The target is a DivIVA domain-containing protein from Nocardioides faecalis.

Target sequence: MPMSHAVSEMIQSARFTPVRFRHGYDMGEVDDLLDRVSREAAQGGAVRPLIEGRRFTQVRFREGYEMAEVDDLLARVVELADS

Starting antibody Fv, with residues numbered sequentially along each chain: VH: QVQLVQSGAEVKKPGSSVKVSCKASGGIFSFLNISWVRQAPGQGLEWMGWILALFDKTNYAQKFQGRVIITADESSNTAYMELNSLKSEDTAVYYCAKPVNPPGEESSGRRGGGLGIWGQGTMVTVSS VL: DIVLTQTPLSLPVSLGDQASISCRSSQSLLHSNGKTYLHWYLQKPGQSPKLLIYKVSNRLSGVPDRFSGSGSGTDFTLKISRVEAEDLGVYFCSQEGYLQRSTFGAGTKLELK

Predicted starting complex, target first:
């Protein structure tokens, strides 16, 4: 079981709670980052530089992703990829 | 690929509970997202909820909130759906299913590719 | 909640016919990320549903190219260019919408005659 498959499977199985009328992350930005991370992992590249320091646009008056859930997934991706 | 095998048919009395199992093989269980969908005889499909095993996180359809409990047991690679306070209208085939996002597809790598892997279904009959 | 309305509920055909099935949503399925999570399934008698088309128009691997999906917003269509016997069964549309909660259309039965 290659580590690149594990990262890709985790990302492609991810579901985040949509939120509105409180701050959430912009869905498009999160999805775009996750696609890029999945692609980088599949090529054997480092995913930590893609994730560290990343800030998403926060939204409130349209649907966004629950920020804690996105943060938790990204932390797990880095942990898995570094192991 | 992931394969999903469900427990056998059950006959239940009104007011009781049922717990259907869904054993997964062929993937890293902690990363599985398992959805539960039911189908009453002659009726359409009705989504009940899902579990993301990695975070032990669930999301339930409003209709089933408070009656359904979806869980996962990593040691046995098995997800469960428990439905309480059964009524005759809960008679249905209960399916577990998993979304897919095929690699290399134009939209692949993004979440939400539809339920591509299904268990065989478990008939639950609630009769008085 | 998002309601999906399929028409027709029954679609009698002869083998070799074109078939067209409509799925209409009570509200736009265009997600804020620019994607539309509208899927099509076929269920044959006695079997589990099978995913055919995901995200409006993408065929799952192994699905024949006579199946095509199209649409946007609230109106979606599944077309079969030339119906074969193995295509008979009940077709469902589904969506992943508000709060990541899914709904299904009531189904369209594709049947002979």

All structures and binding effects described here are computed predictions, and none has been measured.

Does heavy-chain P103Y, which replaces a CDR-H3 proline that has no steady target contact, weaken the interaction? No, the interaction is predicted to tighten greatly. The tyrosine makes no steady contact either, but the pose shifts. Heavy-chain K57 gains a hydrogen bond to the backbone of target R15, and heavy-chain R111 gives up packing against target Y65 to engage target Q12 and A14. The benefit may be indirect, since removing a proline frees the loop backbone. This design becomes the parent, the best so far and the base for the next round.

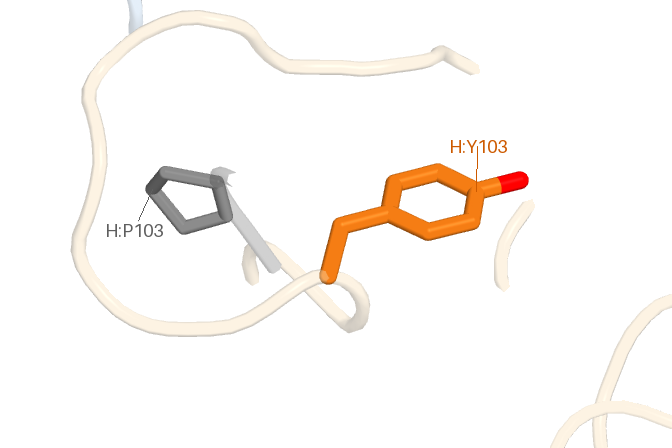
Heavy-chain P103Y, with the old binder laid onto the new pose and the old side chain gray, the new one orange and no target residue (otherwise blue) near enough to draw. Only one of the repeated predictions is pictured each time, with dashes for its possible hydrogen bonds; the text goes by what most predictions agree on, which may be fewer bonds.

How is binding affected by heavy-chain S107P with light-chain Q100P? The CDR-H3 serine only grazes target S8 and S38, while the CDR-L3 glutamine hydrogen-bonds to the backbone of target F16 and rests on P18. The predicted effect is strongly negative, and no reliable pose emerges. Proline cannot donate the glutamine's hydrogen bond and could distort either loop, so both mutations are suspects. The parent stays.

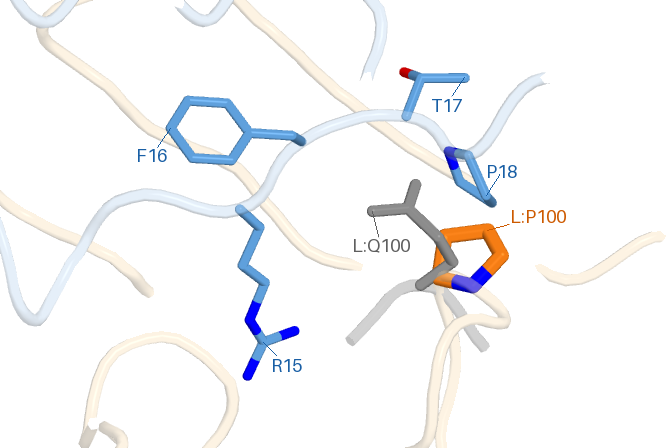
Light-chain Q100P beside target R15, F16, T17 and P18.

What happens if we go with heavy-chain F31L/L52Y/G112V? In the parent, F31 in CDR-H1 lies against target E9 and M10, L52 in CDR-H2 brushes target S13 and R15, and G112 in CDR-H3 has no steady contact. Predicted binding improves. Heavy-chain L31 fits against target A6 and M10, and its backbone hydrogen-bonds to target S13. Heavy-chain Y52 bonds to the backbone of target M10 and packs against S13, A14 and L73, while the backbone of heavy-chain V112 bonds to target Q12. Tyrosine's reach and hydroxyl plausibly suit this partly polar surface, though no single mutation can take the credit. All three carry forward.

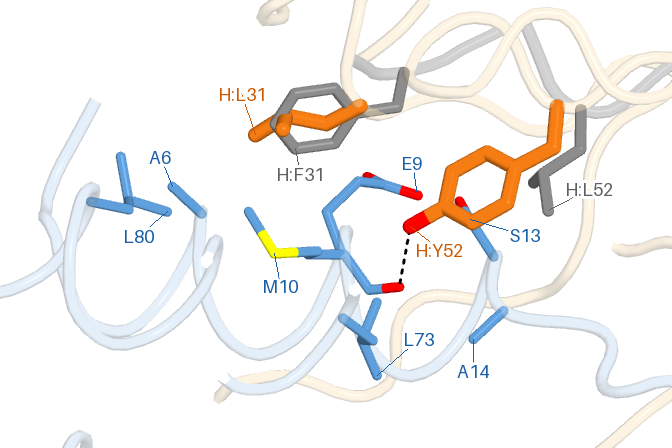
Heavy-chain F31L/L52Y with target A6, E9, M10, S13, A14, L73 and L80.

How would light-chain Y98L change the interaction, given that this CDR-L3 tyrosine touches target M27 and E63 and hydrogen-bonds to the latter? It likely wouldn't, as predicted binding is about the same. Leucine sits against target P18 and M27, and light-chain S32 picks up a hydrogen bond to target E63. Hydrophobic contact seems sufficient here, at least when a neighbor supplies the polar bond. The parent keeps its tyrosine.

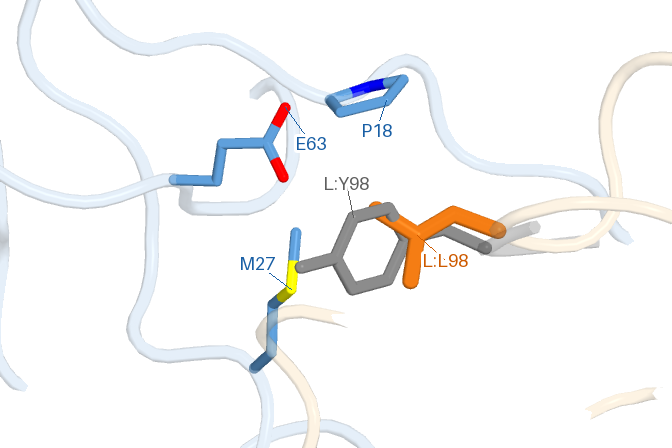
Light-chain Y98L near target P18, M27 and E63.

Does heavy-chain W50Y/Y52L weaken the interaction? In CDR-H2, W50 lies against target R15, and Y52 holds the backbone of target M10 while covering S13, A14 and L73. Yes, the modelled interaction is much weaker. Heavy-chain Y50 hardly reaches target R15, and L52 now packs against that arginine instead of the tyrosine's partners. Heavy-chain F29 also takes over target A6 and M10 from L31. A smaller ring against the arginine and a lost hydrogen bond could both contribute, and neither mutation is kept.

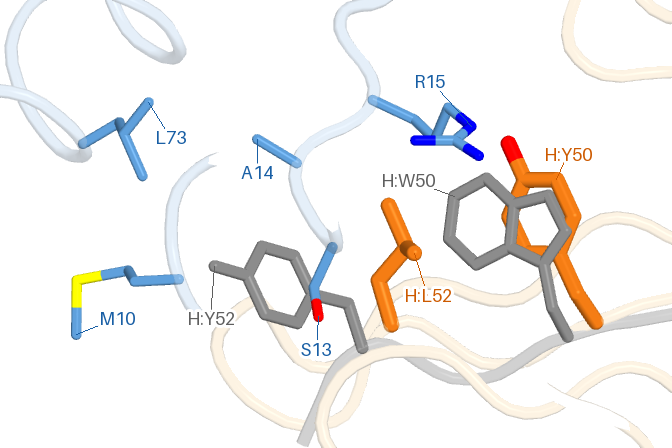
Heavy-chain W50Y/Y52L with target M10, S13, A14, R15 and L73.

Heavy-chain K57, in CDR-H2, forms a salt bridge with target E69 and hydrogen bonds to T17 and the R15 backbone. Light-chain L99, in CDR-L3, bonds to target R15 through its own backbone. How is binding affected by heavy-chain K57T with light-chain L99S? Very negatively, according to the prediction. The pose shifts, leaving the threonine only skimming target T17 and E69, and the serine skimming target P18 and E63. Threonine lacks lysine's length and charge, a plausible cost, although the serine may share the blame. The parent is unchanged.

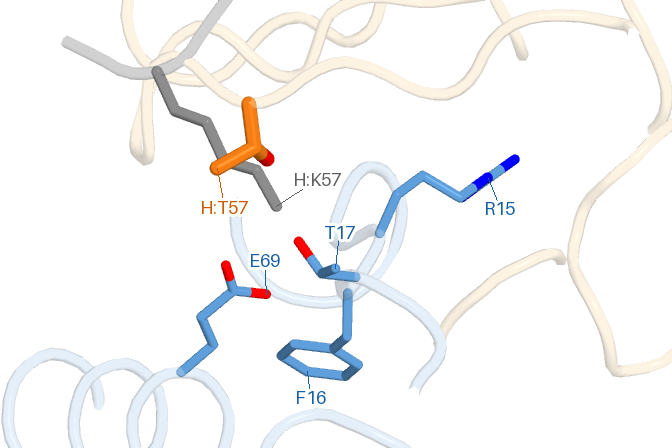
Heavy-chain K57T beside target R15, F16, T17 and E69.

What happens with heavy-chain G113K, at a CDR-H3 glycine in faint contact with target Q12? Binding is expected to get much weaker. The lysine finds no steady partner, and farther away heavy-chain L31 and L32 lose contacts with target A6, S13 and E9. Glycine may permit a loop shape or close fit that a long, charged side chain cannot, so it stays.

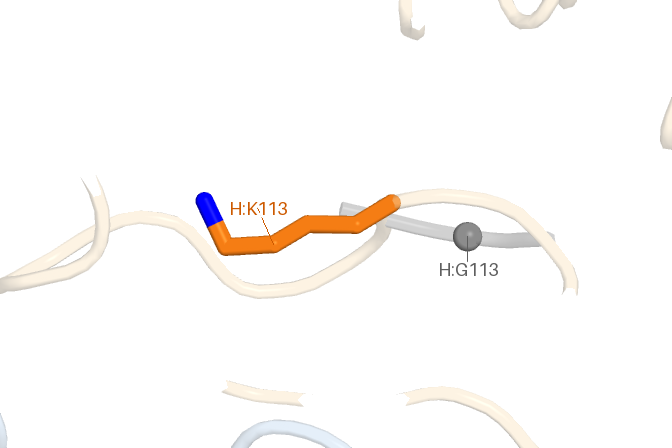
Heavy-chain G113K, with no target residue close enough to be drawn.

How would heavy-chain N101R/Y103D with light-chain S32P change the interaction? In this parent's CDR-H3, N101 hydrogen-bonds to target S8, E9 and the H5 backbone, and Y103 now bonds to target S4 and lies across S4, H5, S8 and A42. Light-chain S32, in CDR-L1, only brushes target M27 and E63. The mutations are predicted to weaken it greatly. The arginine touches target H5 and S8 without the hydrogen bonds, the aspartate has no steady contact, and the proline meets target M27. Losing both a compact amide and a broad ring probably loosens the hold on the target's first helix. None is retained.

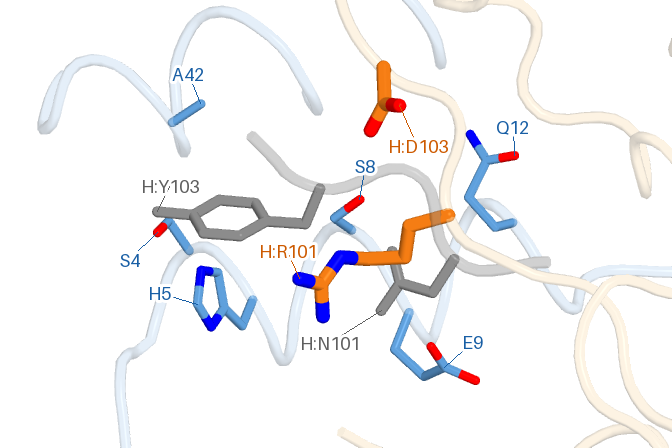
Heavy-chain N101R/Y103D with target S4, H5, S8, E9, Q12 and A42.

Does heavy-chain I28V/L31R/Y103F weaken the interaction? In CDR-H1, I28 touches target M1, and L31 contacts target A6, M10 and S13, while Y103 covers the patch around target S4. Yes, the prediction is far poorer, with no dependable pose. Arginine would put a charge on a nonpolar patch, phenylalanine cannot bond to target S4, and valine has less reach than isoleucine. These possible costs cannot be separated, and the parent stands.

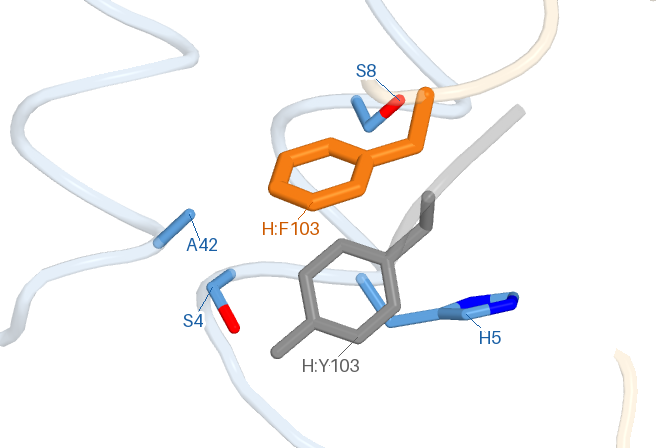
Heavy-chain Y103F, with the variant laid onto the earlier design's pose, near target S4, H5, S8 and A42.

How is binding affected by heavy-chain N101D/P102K/Y103M? These consecutive CDR-H3 residues line the target's first helix, with N101 bonded to H5, S8 and E9, P102 against Q12, and Y103 reaching S4. The computed effect is sharply negative, and the binder cannot be placed with confidence. Aspartate could repel target E9, lysine removes the proline's rigidity, and methionine offers neither ring nor hydroxyl. All three are dropped.

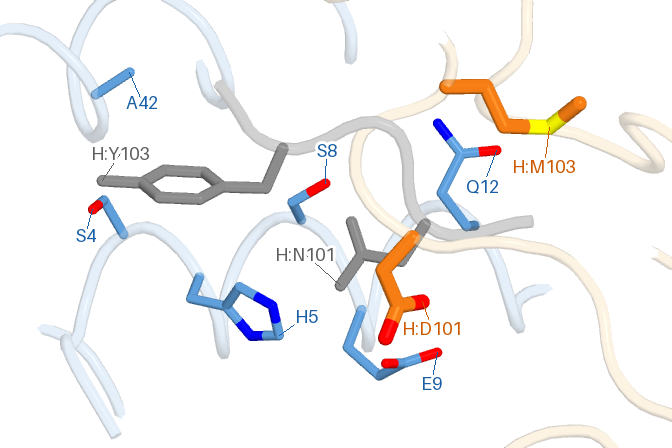
Heavy-chain N101D/Y103M, with the variant laid onto the earlier design's pose, beside target S4, H5, S8, E9, Q12 and A42.

In CDR-L1, light-chain S32 sits loosely by target M27 and E63, while N33 touches target M27 and hydrogen-bonds to D31. What happens if we go with light-chain S32T/N33D? Predicted binding falls steeply, and no trustworthy pose is found. Placing an aspartate beside target D31 would trade a hydrogen bond for charge repulsion. That is the likelier explanation, though the threonine is not tested alone. The parent remains.

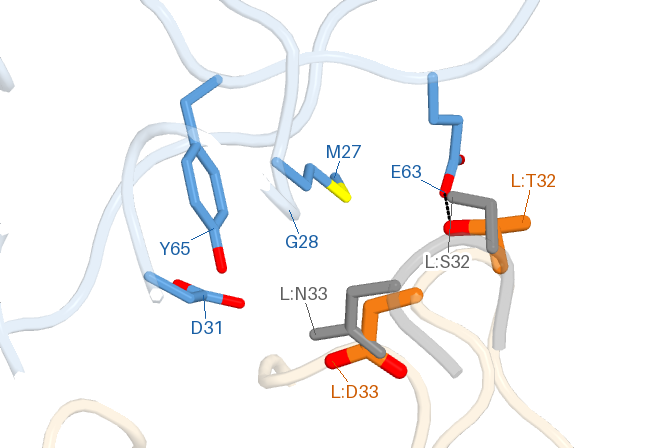
Light-chain S32T/N33D with target M27, G28, D31, E63 and Y65.

How would heavy-chain G27S, at a CDR-H1 glycine that grazes target M1, change the interaction? It would be expected to weaken it greatly. The serine does settle against target M1, but heavy-chain I28 loses that contact, and heavy-chain F29 replaces L31 on target A6 and M10. The glycine probably allows the loop conformation that seats the leucine, so even a small side chain can be costly. The mutation is discarded.

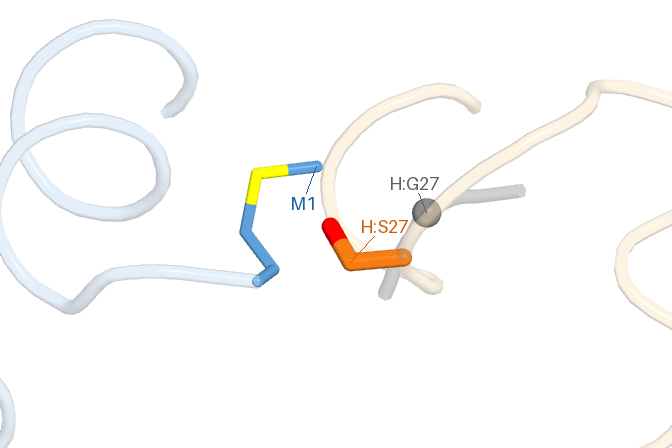
Heavy-chain G27S next to target M1.

Does heavy-chain Y52N/G109E weaken the interaction? Y52 bonds to the backbone of target M10 and covers S13, A14 and L73, whereas G109 in CDR-H3 makes glancing contact with target D35 and S38. Yes, it does so severely in the prediction. The pose moves, the asparagine bonds to the backbone of target R15 instead, and the glutamate just reaches target D31 and Y65. Asparagine is probably too small to stand in for the ring, and glutamate brings negative charge to an acidic surface. Neither goes forward.

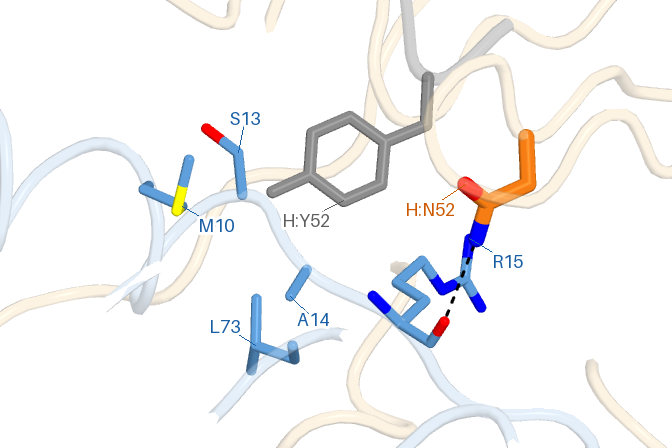
Heavy-chain Y52N with target M10, S13, A14, R15 and L73.

How is binding affected by heavy-chain G109Y with light-chain Y98L? The glycine lies near target D35 and S38, and the light-chain tyrosine contacts target M27 and E63. Modelled binding suffers badly. The new tyrosine meets target R39 and the leucine meets target P18, but heavy-chain L31 and L32 lose contacts with the target's first helix. Since light-chain Y98L alone made little difference in this parent, the added bulk at heavy-chain 109, or the combination, is the likely cause. The parent is kept.

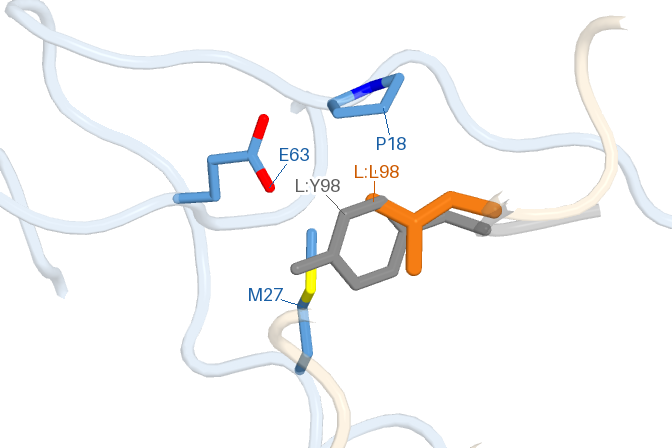
Light-chain Y98L beside target P18, M27 and E63.

What happens with light-chain S32I/L99G? S32 has only a light touch on target M27 and E63, and the backbone of L99 hydrogen-bonds to target R15. Binding is predicted to improve. The isoleucine packs against target M27, as light-chain H31 now does too. The glycine only grazes target R15, and light-chain Y98 lets go of target E63. Better nonpolar cover for the methionine may outweigh the lost hydrogen bonds, although the glycine could also help by freeing its loop. Both mutations enter the parent.

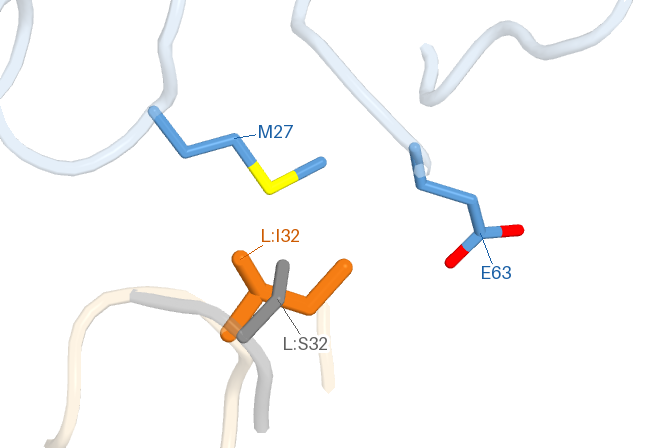
Light-chain S32I near target M27 and E63.

How would heavy-chain Y52L/Y103P change the interaction? Here Y52 contacts target M10, S13 and A14, and Y103 contacts target S4, H5, S8 and A42. Restoring these two starting residues would weaken predicted binding a great deal. The leucine turns to target R15, the proline has no steady partner, and heavy-chain N101 loses its bond to the backbone of target H5. This fits the idea that the tyrosines help secure the target's first helix, and both stay.

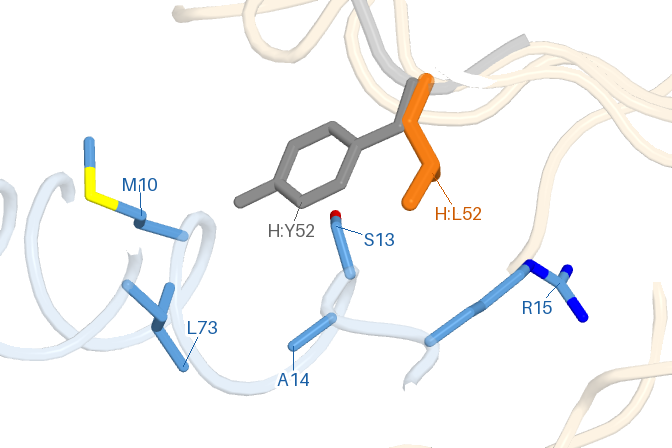
Heavy-chain Y52L with target M10, S13, A14, R15 and L73.

Does heavy-chain G27S/Y52F/K57R weaken the interaction? G27 lies close to target M1, Y52 bonds to the backbone of target M10, and K57 engages target R15, T17 and E69. Yes, the computed interaction is far weaker. The serine skims target M1 and E9, and heavy-chain F29 again takes target M10 from L31. Phenylalanine packs against target S13, A14 and R15 but has no hydroxyl for the M10 bond. Arginine keeps target T17 and E69 but misses the R15 backbone. Heavy-chain G27S was harmful alone in the previous parent and could account for the drop, so the other two mutations cannot be judged separately. The parent is retained.

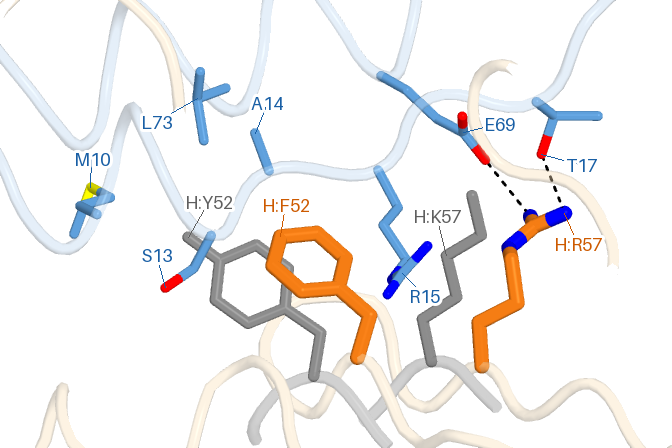
Heavy-chain Y52F/K57R with target M10, S13, A14, R15, T17, E69 and L73.

The best design overall carries heavy-chain F31L/L52Y/P103Y/G112V and light-chain S32I/L99G. It has a confidently modelled interface and is predicted to bind far better than the starting antibody.

Final sequence: VH: QVQLVQSGAEVKKPGSSVKVSCKASGGIFSLLNISWVRQAPGQGLEWMGWIYALFDKTNYAQKFQGRVIITADESSNTAYMELNSLKSEDTAVYYCAKPVNPYGEESSGRRVGGLGIWGQGTMVTVSS VL: DIVLTQTPLSLPVSLGDQASISCRSSQSLLHINGKTYLHWYLQKPGQSPKLLIYKVSNRLSGVPDRFSGSGSGTDFTLKISRVEAEDLGVYFCSQEGYGQRSTFGAGTKLELK

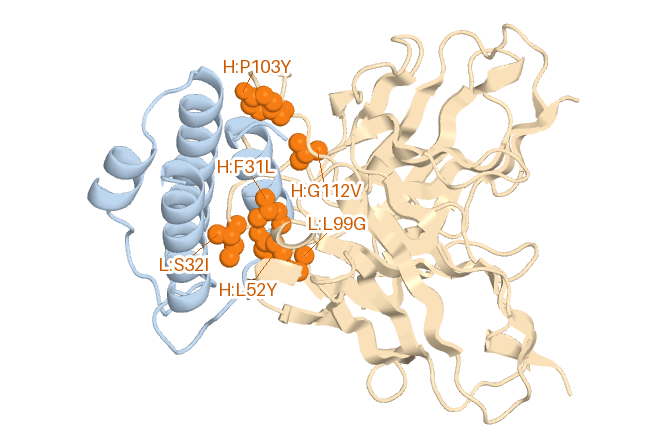
The whole final complex, with the target pale blue, the binder pale orange and the side chains that differ from the start shown as orange spheres.

The predictions favor a binder that grips the target's first helix with both packing and hydrogen bonds. That means leucine at heavy-chain 31 against target A6 and M10, a neutral amide at heavy-chain 101 beside target S8 and E9, and tyrosines at heavy-chain 52 and 103, bonded to the target M10 backbone and S4 respectively. Around target R15, the favored design keeps heavy-chain W50 for packing and light-chain E96 for a salt bridge, with the long, positive heavy-chain K57 reaching target E69. Heavy-chain L54 and F55 add packing around target R76. Target M27 appears to suit nonpolar side chains, such as isoleucine at light-chain 32 and either tyrosine or leucine at light-chain 98.

The predictions disfavor replacing the glycines at heavy-chain 27 and 113, and probably 109, and repeatedly fall when heavy-chain L31 loses its seat. They also argue against acidic residues facing target E9 or D31 and against giving up either heavy-chain tyrosine, though these cautions rest largely on mutations tested in combination.